Student: A phenylalanine sits in a loop of our target, a Knr4/Smi1-like domain-containing protein from an Actinomycetota bacterium. How does a nanobody meet it? Both chains are numbered sequentially.

The target, possibly a single domain: MLASSARSGQSARVSDESVEQALSICEGHANGHYAGPRSELIPAAEAALGFSFPPSYRQFIERLGAGSIGSFEVYGLTGQPFTGVVPDAVGRTLHDRNGPSRLPHTMLIIGSDGMGGDYVLDVSKGAEPPVEVWEGGRSVPGQQLERVGVSFGSWLLENVRIQART

The starting nanobody: EVQLQESGGGLVQAGGSLRLSCAASGRTSSIEVMGWFRQAPGKEREFVAEIEWGRGYTYYADSVKGRFTISRDNAKNTVYLQMNSLKPEDTAVYYCAANVRFRLPELYWGQGTQVTVSS

Folding the sequences together gives this model.
């Protein structure tokens, strides 16, 4: 019935291809606004979070850091020790772990749906986990969350393609 | 574009208090974060405090944590910086800044307001 759901191995391969295509579109498009490469911040970020980034998200950080294309925004690493300006994913994630959201410690917030939900990657769900929605104050650990992308790479590609057409 | 106007600066004795205001105008619907930076003579501009527009999450520089409080009034598109227990080291020009959704790395800046703390 849900035969279109990506299998684990196929999802990982699709994510790798998708993230490279997405990053190429971002780098070639004039309406992007990015923090810039932030590879040097990754060790401290992963230490603070207590987990490693999915490889496709790491590639996004390494190439663009954080930012937006058109109306689509992805949180990343901004390079300020105190997060001085959003969209810093680490600051948002750590804040929500200790606030009313009570975000599980396996989740990374990578953006907002603009309607009270946050896009998350749950590293407990695999090396390239799906993009899901966490609704702070309503979602609970272990609940099946709404999936909006089979992986970070495919989610990123789909959204940047939408922005590139306009 | 967004325009920012600070007010509330002035001269105050050490241990005193001041409240800064920053009103935003123009295309304010996309403001994601507003906050404060400061610059003392001969020093680089440094982060002081910020507040996320949607959820109201706040962040502070270590040097002001516990003494300064940032807050907002969404109806007026205005942020406030309540500065208590002021020290001579807090003397600086304070600048309001805003980040607009989808415009990284660009920040919008106000013209600044002088805060002078005498001992």
């Amino acid at each position: 019935m849900l035969a279109s759901s990506a299998r684990s191995g196929q999802s990982a391969r699709v994510s790798d291809e998708s993230v490279e295509q997405a990053l190429s579109i971002c780098e070639g498009h004039a309406n992007g606004h990015y923090a810039g490469p932030r590879s040097e911040l990754i060790p401290a970020a992963e230490a603070a979070l207590g987990f490693s980034f999915p490889p496709s998200y790491r590639q996004f950080i390494e190439r663009l850091g954080a930012g937006s294309i058109g109306s689509f925004e992805v949180y990343g690493l901004t390079g300020q020790p105190f997060t001085g300006v959003v969209p810093d994913a680490v600051g948002r994630t750590l804040h929500d772990r200790n606030g009313p959201s009570r975000l599980p410690h396996t989740m990374l917030i990578i953006g907002s749906d603009g309607m009270g939900g946050d896009y998350v990657l749950d590293v407990s769900k695999g090396a390239e986990p799906p993009v899901e929605v966490w609704e702070g104050g309503r979602s609970v650990p272990g609940q099946q969350l709404e999936r909006v992308g089979v992986s970070f790479g495919s989610w990123l590609l789909e959204n940047v393609r939408i922005q590139a057409r306009t | 574009e967004v325009q920012l106007q600070e007010s509330g600066g002035g001269l105050v004795q050490a241990g005193g208090s001041l409240r800064l205001s920053c009103a935003a105008s123009g295309r304010t619907s996309s403001i994601e974060v507003m906050g404060w930076f400061r610059q003392a003579p001969g020093k680089e501009r440094e982060f002081v405090a910020e507040i996320e527009w949607g959820r109201g999450y706040t962040y502070y520089a270590d040097s002001v944590k516990g003494r300064f409080t940032i807050s907002r009034d969404n109806a007026k598109n205005t942020v406030y910086l309540q500065m208590n227990s002021l020290k001579p080291e807090d003397t600086a020009v304070y600048y309001c800044a805003a980040n607009v959704r989808f415009r990284l790395p660009e920040l919008y800046w106000g013209q600044g307001t002088q805060v002078t703390v005498s001992s």

Tutor: That is F82, which rests against the nanobody's framework F47. Every structure and binding outcome here is a prediction, with no measurement behind it.

Student: What about R55D+L104W? The binder's R55, in CDR2, forms salt bridges with target D96 and D118, near R92. L104, in CDR3, contacts target A66 and P87.

Tutor: The mutant is a poorer predicted binder, with no reliable pose. Aspartate may repel the target's acids, or tryptophan may be too bulky.

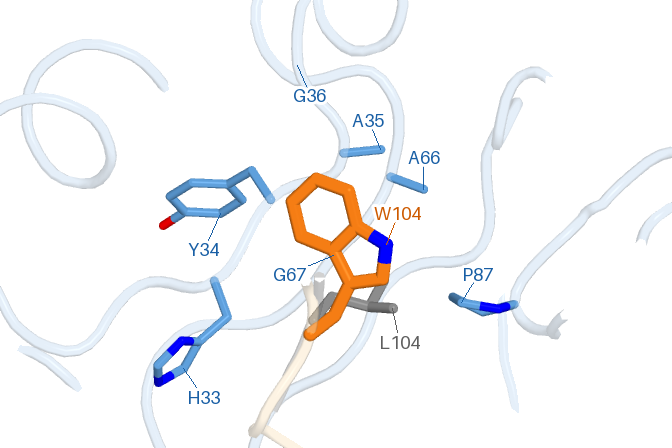
L104W on the earlier pose near A66 and P87, with the old side chain gray, the new orange and target residues blue. These views use one predicted model apiece and draw its polar contacts as dashes; the discussion ignores those that don't recur across predictions.

Student: And R55F alone, exchanging those salt bridges for a ring?

Tutor: A predicted loss, without a dependable placement. Phenylalanine cannot pair with acids, which probably matters here.

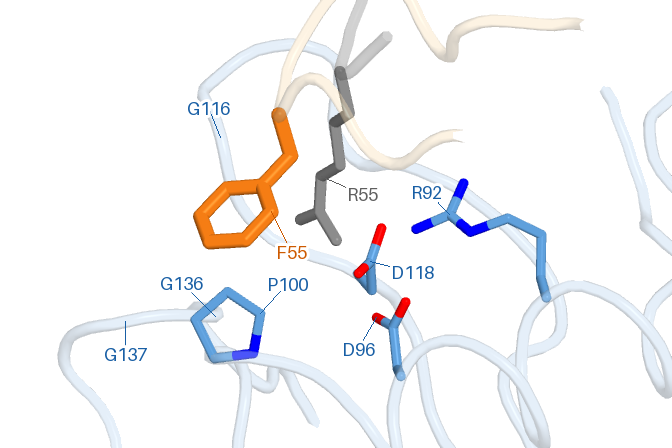
R55F near target R92, D96 and D118.

Student: L107W enlarges a CDR3 residue with no steady target contact. What happens?

Tutor: It comes out behind in the prediction, its pose uncertain. The contacts don't explain why.

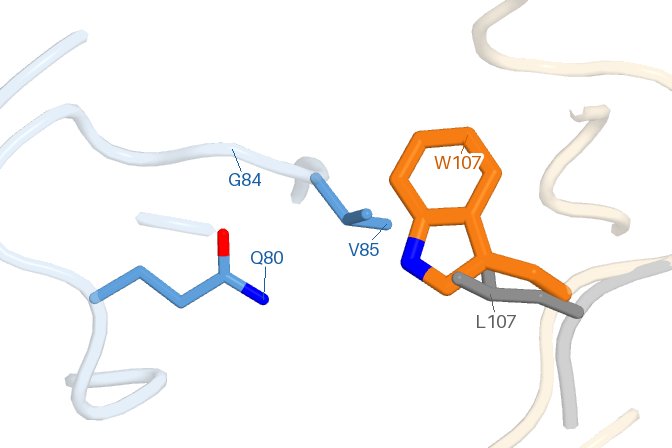
L107W on the earlier pose near target Q80, G84 and V85.

Student: Could R55S put something small and polar beside target D96 and D118?

Tutor: It is less likely to bind, by the model, and finds no convincing pose. Serine presumably lacks both the reach and the charge for those acids.

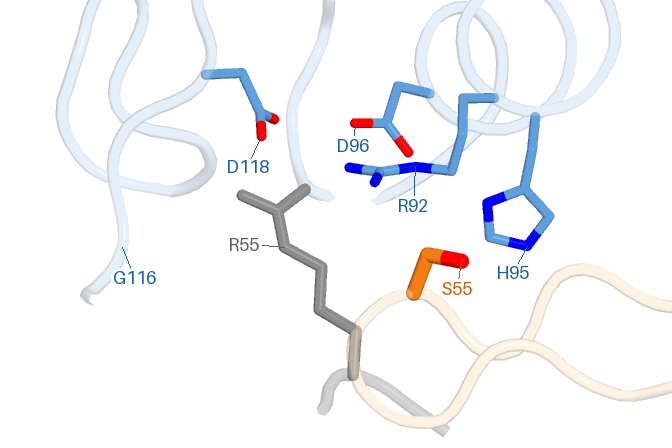
R55S near target R92, D96 and D118.

Student: Y57N+F102T? The binder's Y57 lies against target H95, and F102 against S68, G70, S71 and E73.

Tutor: The prediction is about level, so we keep the starting design. Neither new residue holds a steady contact, and the nanobody shifts. Its R101 pairs with target E73 and its R103 hydrogen-bonds to H33, perhaps compensating.

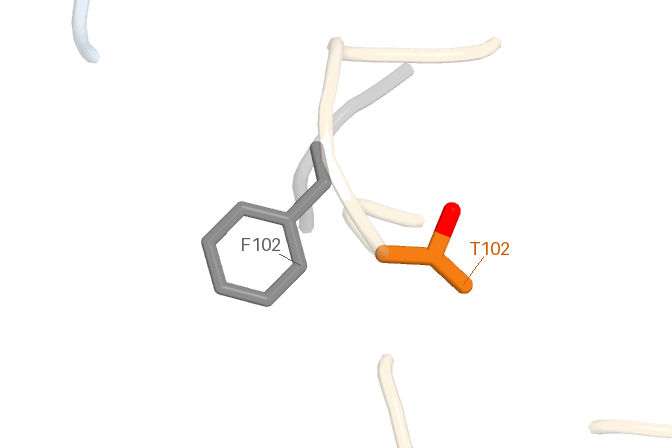
F102T, with no target residue near enough to draw.

Student: What about P105D, where the CDR3 proline only grazes target Y34?

Tutor: A predicted gain, making this the best design so far. D105 hydrogen-bonds to target H33, as does the binder's R103, while L104 reaches A35. Those contacts may outweigh the lost bond from binder N99 to the backbone of V86.

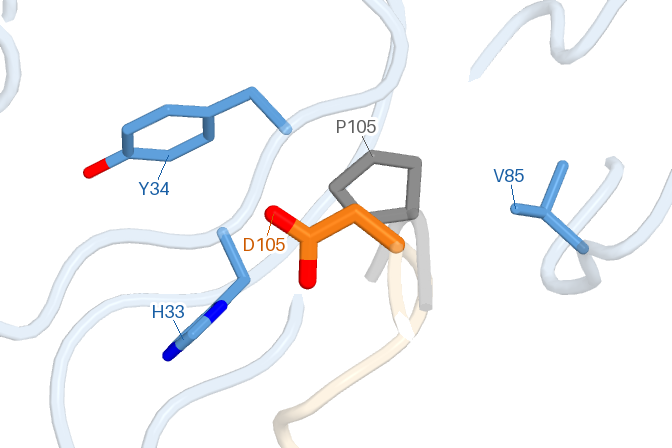
P105D near target H33, Y34 and V85.

Student: With D105 kept, how does Y57N+F102N fare? Y57 now touches target R92 and H95. F102 lies on S68, S71 and E73, its backbone bonded to S68.

Tutor: It is strongly disfavored by the calculation, with no trustworthy pose. Losing both rings may cost too much packing, though the similar pair was tolerated in the starting design.

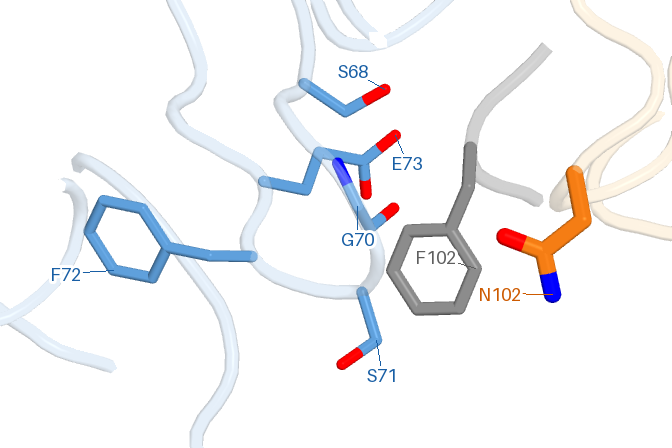
F102N on the earlier pose near target S68, S71 and E73.

Student: F102Y just adds a hydroxyl to the ring lying on those residues. Does that matter?

Tutor: It brings a large predicted loss and an unresolved pose. The hydroxyl may not fit this arrangement, but the contacts don't establish that.

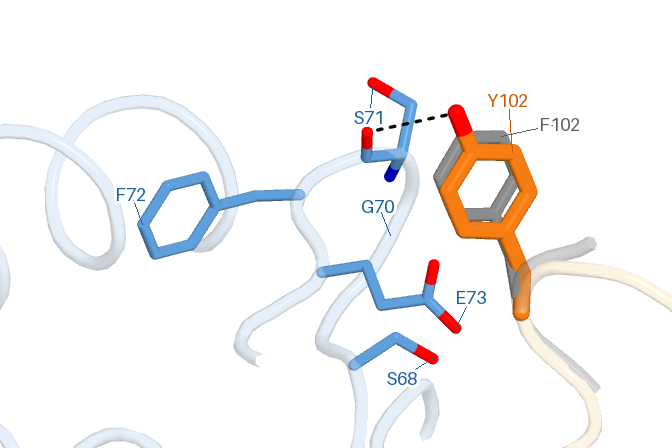
F102Y near target S68, S71 and E73.

Student: And D105G, removing the side chain that bonds to target H33?

Tutor: The prediction hardly moves, and D105 stays. The nanobody repositions, with G105 brushing target V85, V86 and P87, and Y59 meeting H95. Another arrangement can apparently make up for that bond.

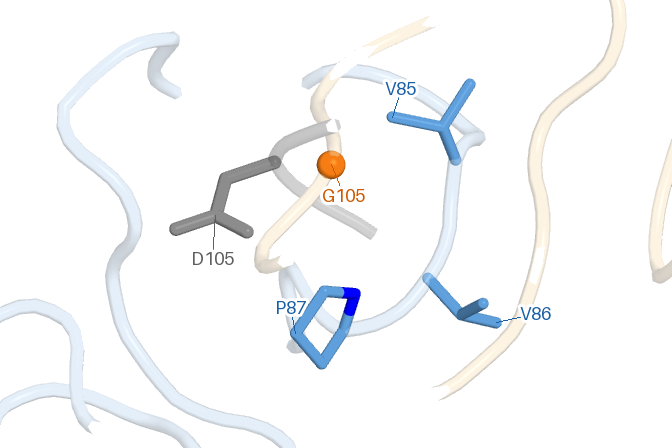
D105G near target V85, V86 and P87.

Student: R55Y+F102G? R55 currently leans on target R92 and pairs with D118, while F102 covers S68, S71 and E73.

Tutor: This mutant is a much poorer predicted binder and cannot be placed reliably. It gives up a charge and a ring together, so either could be responsible.

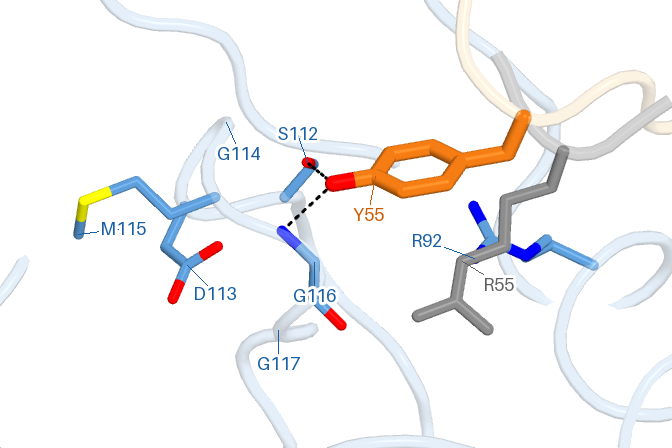
R55Y near target R92 and G116.

Student: What about F102G+D105G, removing both that ring and the side chain contacting target H33?

Tutor: It falls far behind in the prediction, with no settled pose. Since D105G alone is tolerated, I suspect the missing ring, or too much flexibility in CDR3.

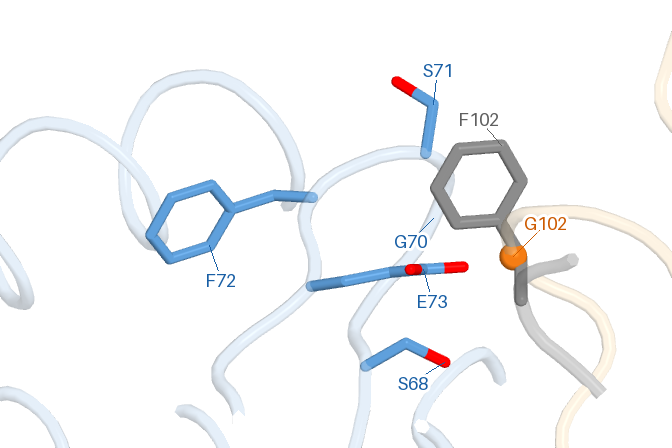
F102G near target S68, S71 and E73.

Student: Y59D changes a CDR2 tyrosine resting on target P81. What follows?

Tutor: The calculation disfavors it and leaves the pose doubtful. A charge may be unwelcome beside that nonpolar proline.

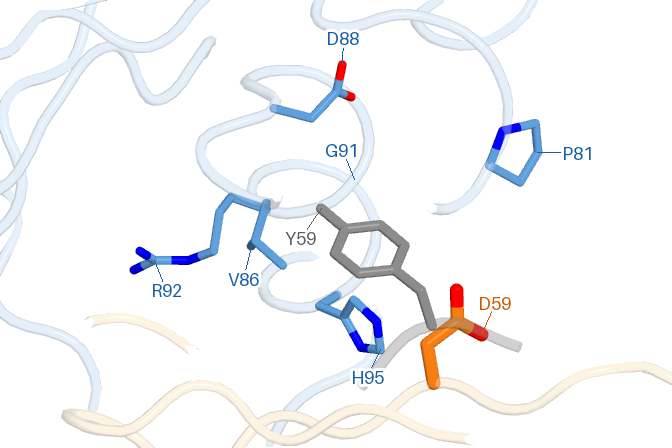
Y59D near target P81, D88 and R92.

Student: And E50V+Y59N? In CDR2, E50 touches target F82, and Y59 touches P81.

Tutor: It is more likely to bind, by the model, and becomes the best design so far. V50 contacts F82 and V85, while N59 hydrogen-bonds to target T83, backbone included. Valine plausibly suits that greasy loop better than an acid, but either substitution could supply the gain.

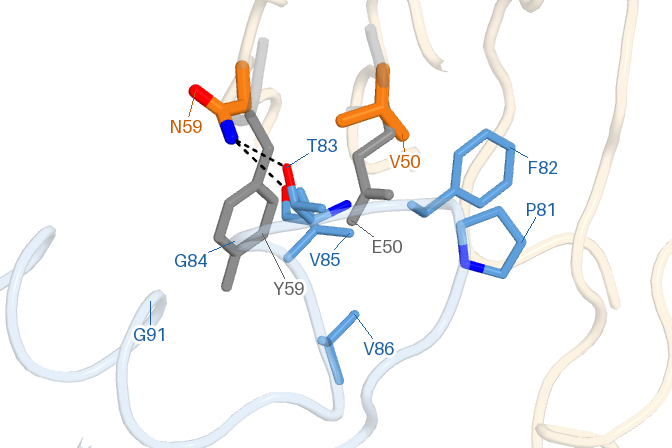
E50V+Y59N near target F82, T83 and V85.

Student: From there, V50Y+E52S? V50 sits against target F82 and V85. The binder's E52 contacts V85 and V86, bonding to the latter's backbone.

Tutor: A large predicted loss, with no credible placement. Tyrosine may crowd the loop, or serine may be too short to keep the bond.

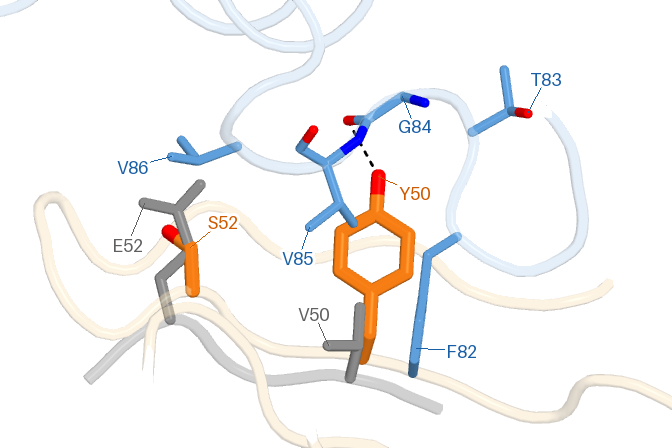
V50Y+E52S near target F82, V85 and V86.

Student: What about L104F? That leucine now touches target Y34, A35, A66, T78 and P87.

Tutor: It is strongly favored by the calculation, and we carry it forward. F104 keeps Y34, A35 and P87, trading the others for G67 and T83. Binder T58 also gains a backbone bond to target H95. The flat ring probably fills this largely nonpolar hollow more fully.

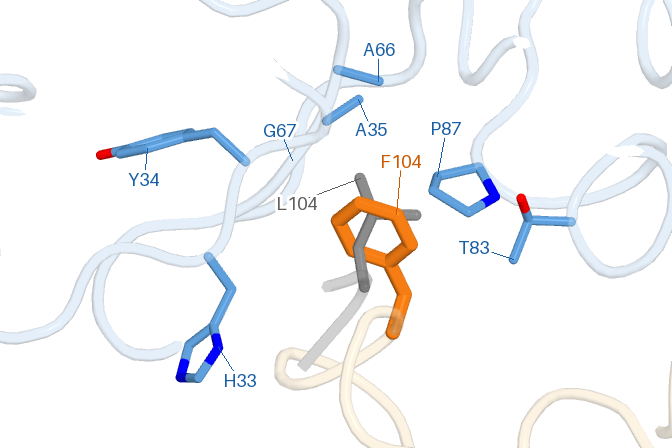
L104F near target Y34, A35, G67, T83 and P87.

Student: Next door, R103L replaces the arginine hydrogen-bonded to target H33. How does that go?

Tutor: It is far less likely to bind, by the model. L103 has no steady partner, the pose moves, and binder F47 loses target P81. The arginine's polar contact probably helps position CDR3.

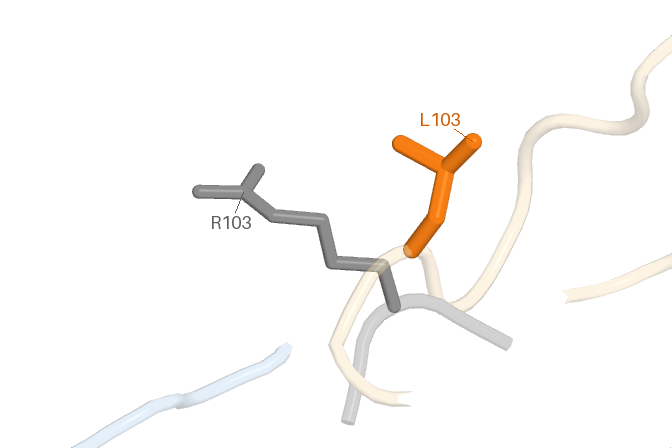
R103L, with no target residue near enough to draw.

Student: And V50L+R55E? V50 contacts target F82, while R55 lies against the like-charged R92 and pairs with D118.

Tutor: It comes out far behind in the prediction. E55 forms a salt bridge with R92 but faces the acidic D118, and L50 only skims F82, T83 and V85. The charge reversal is suspect, given the other R55 mutants, though leucine may contribute.

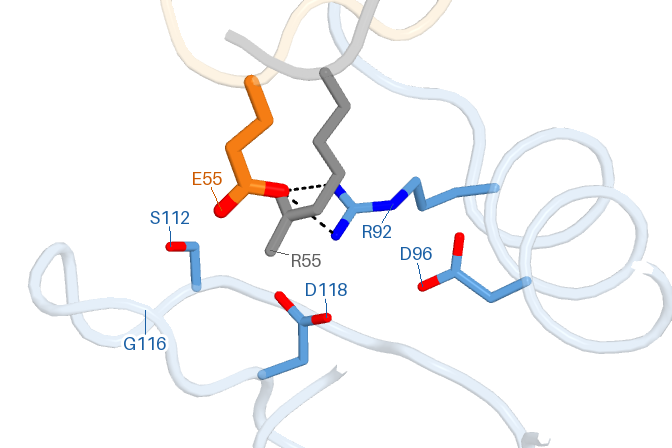
R55E near target R92, D96 and D118.

Student: Which design is best overall?

Tutor: The one carrying E50V+Y59N+L104F+P105D, a far better predicted binder than the start, with a confidently modelled interface.

Its sequence: EVQLQESGGGLVQAGGSLRLSCAASGRTSSIEVMGWFRQAPGKEREFVAVIEWGRGYTNYADSVKGRFTISRDNAKNTVYLQMNSLKPEDTAVYYCAANVRFRFDELYWGQGTQVTVSS

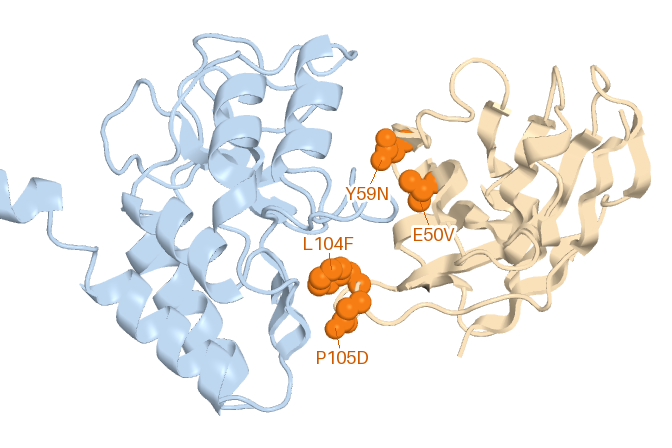
The final complex, with the target pale blue, the binder pale orange and the changed side chains as orange spheres.

Student: So what does this target want from a binder?

Tutor: The predictions favor nonpolar surroundings for target F82, supplied by binder V33, F37, F47, V50, A97 and L107. In CDR3 they favor phenylalanine at 104, against target Y34, A35 and P87, and at 102, along S68 and S71 to E73. Target H33 takes hydrogen bonds from R103 and D105, though the aspartate is more dispensable.

In CDR2 they favor arginine at 55 for target D118, despite nearby R92. The preferred design also has Y57 against H95 and D96, and a neutral, polar N59 bonding to the backbone of P81.

They argue against replacing R55 or putting aspartate at 59, tyrosine at 102, leucine at 103 or tryptophan at 107. Larger residues at 50 and tryptophan at 104 are also doubtful, but appear only alongside other substitutions.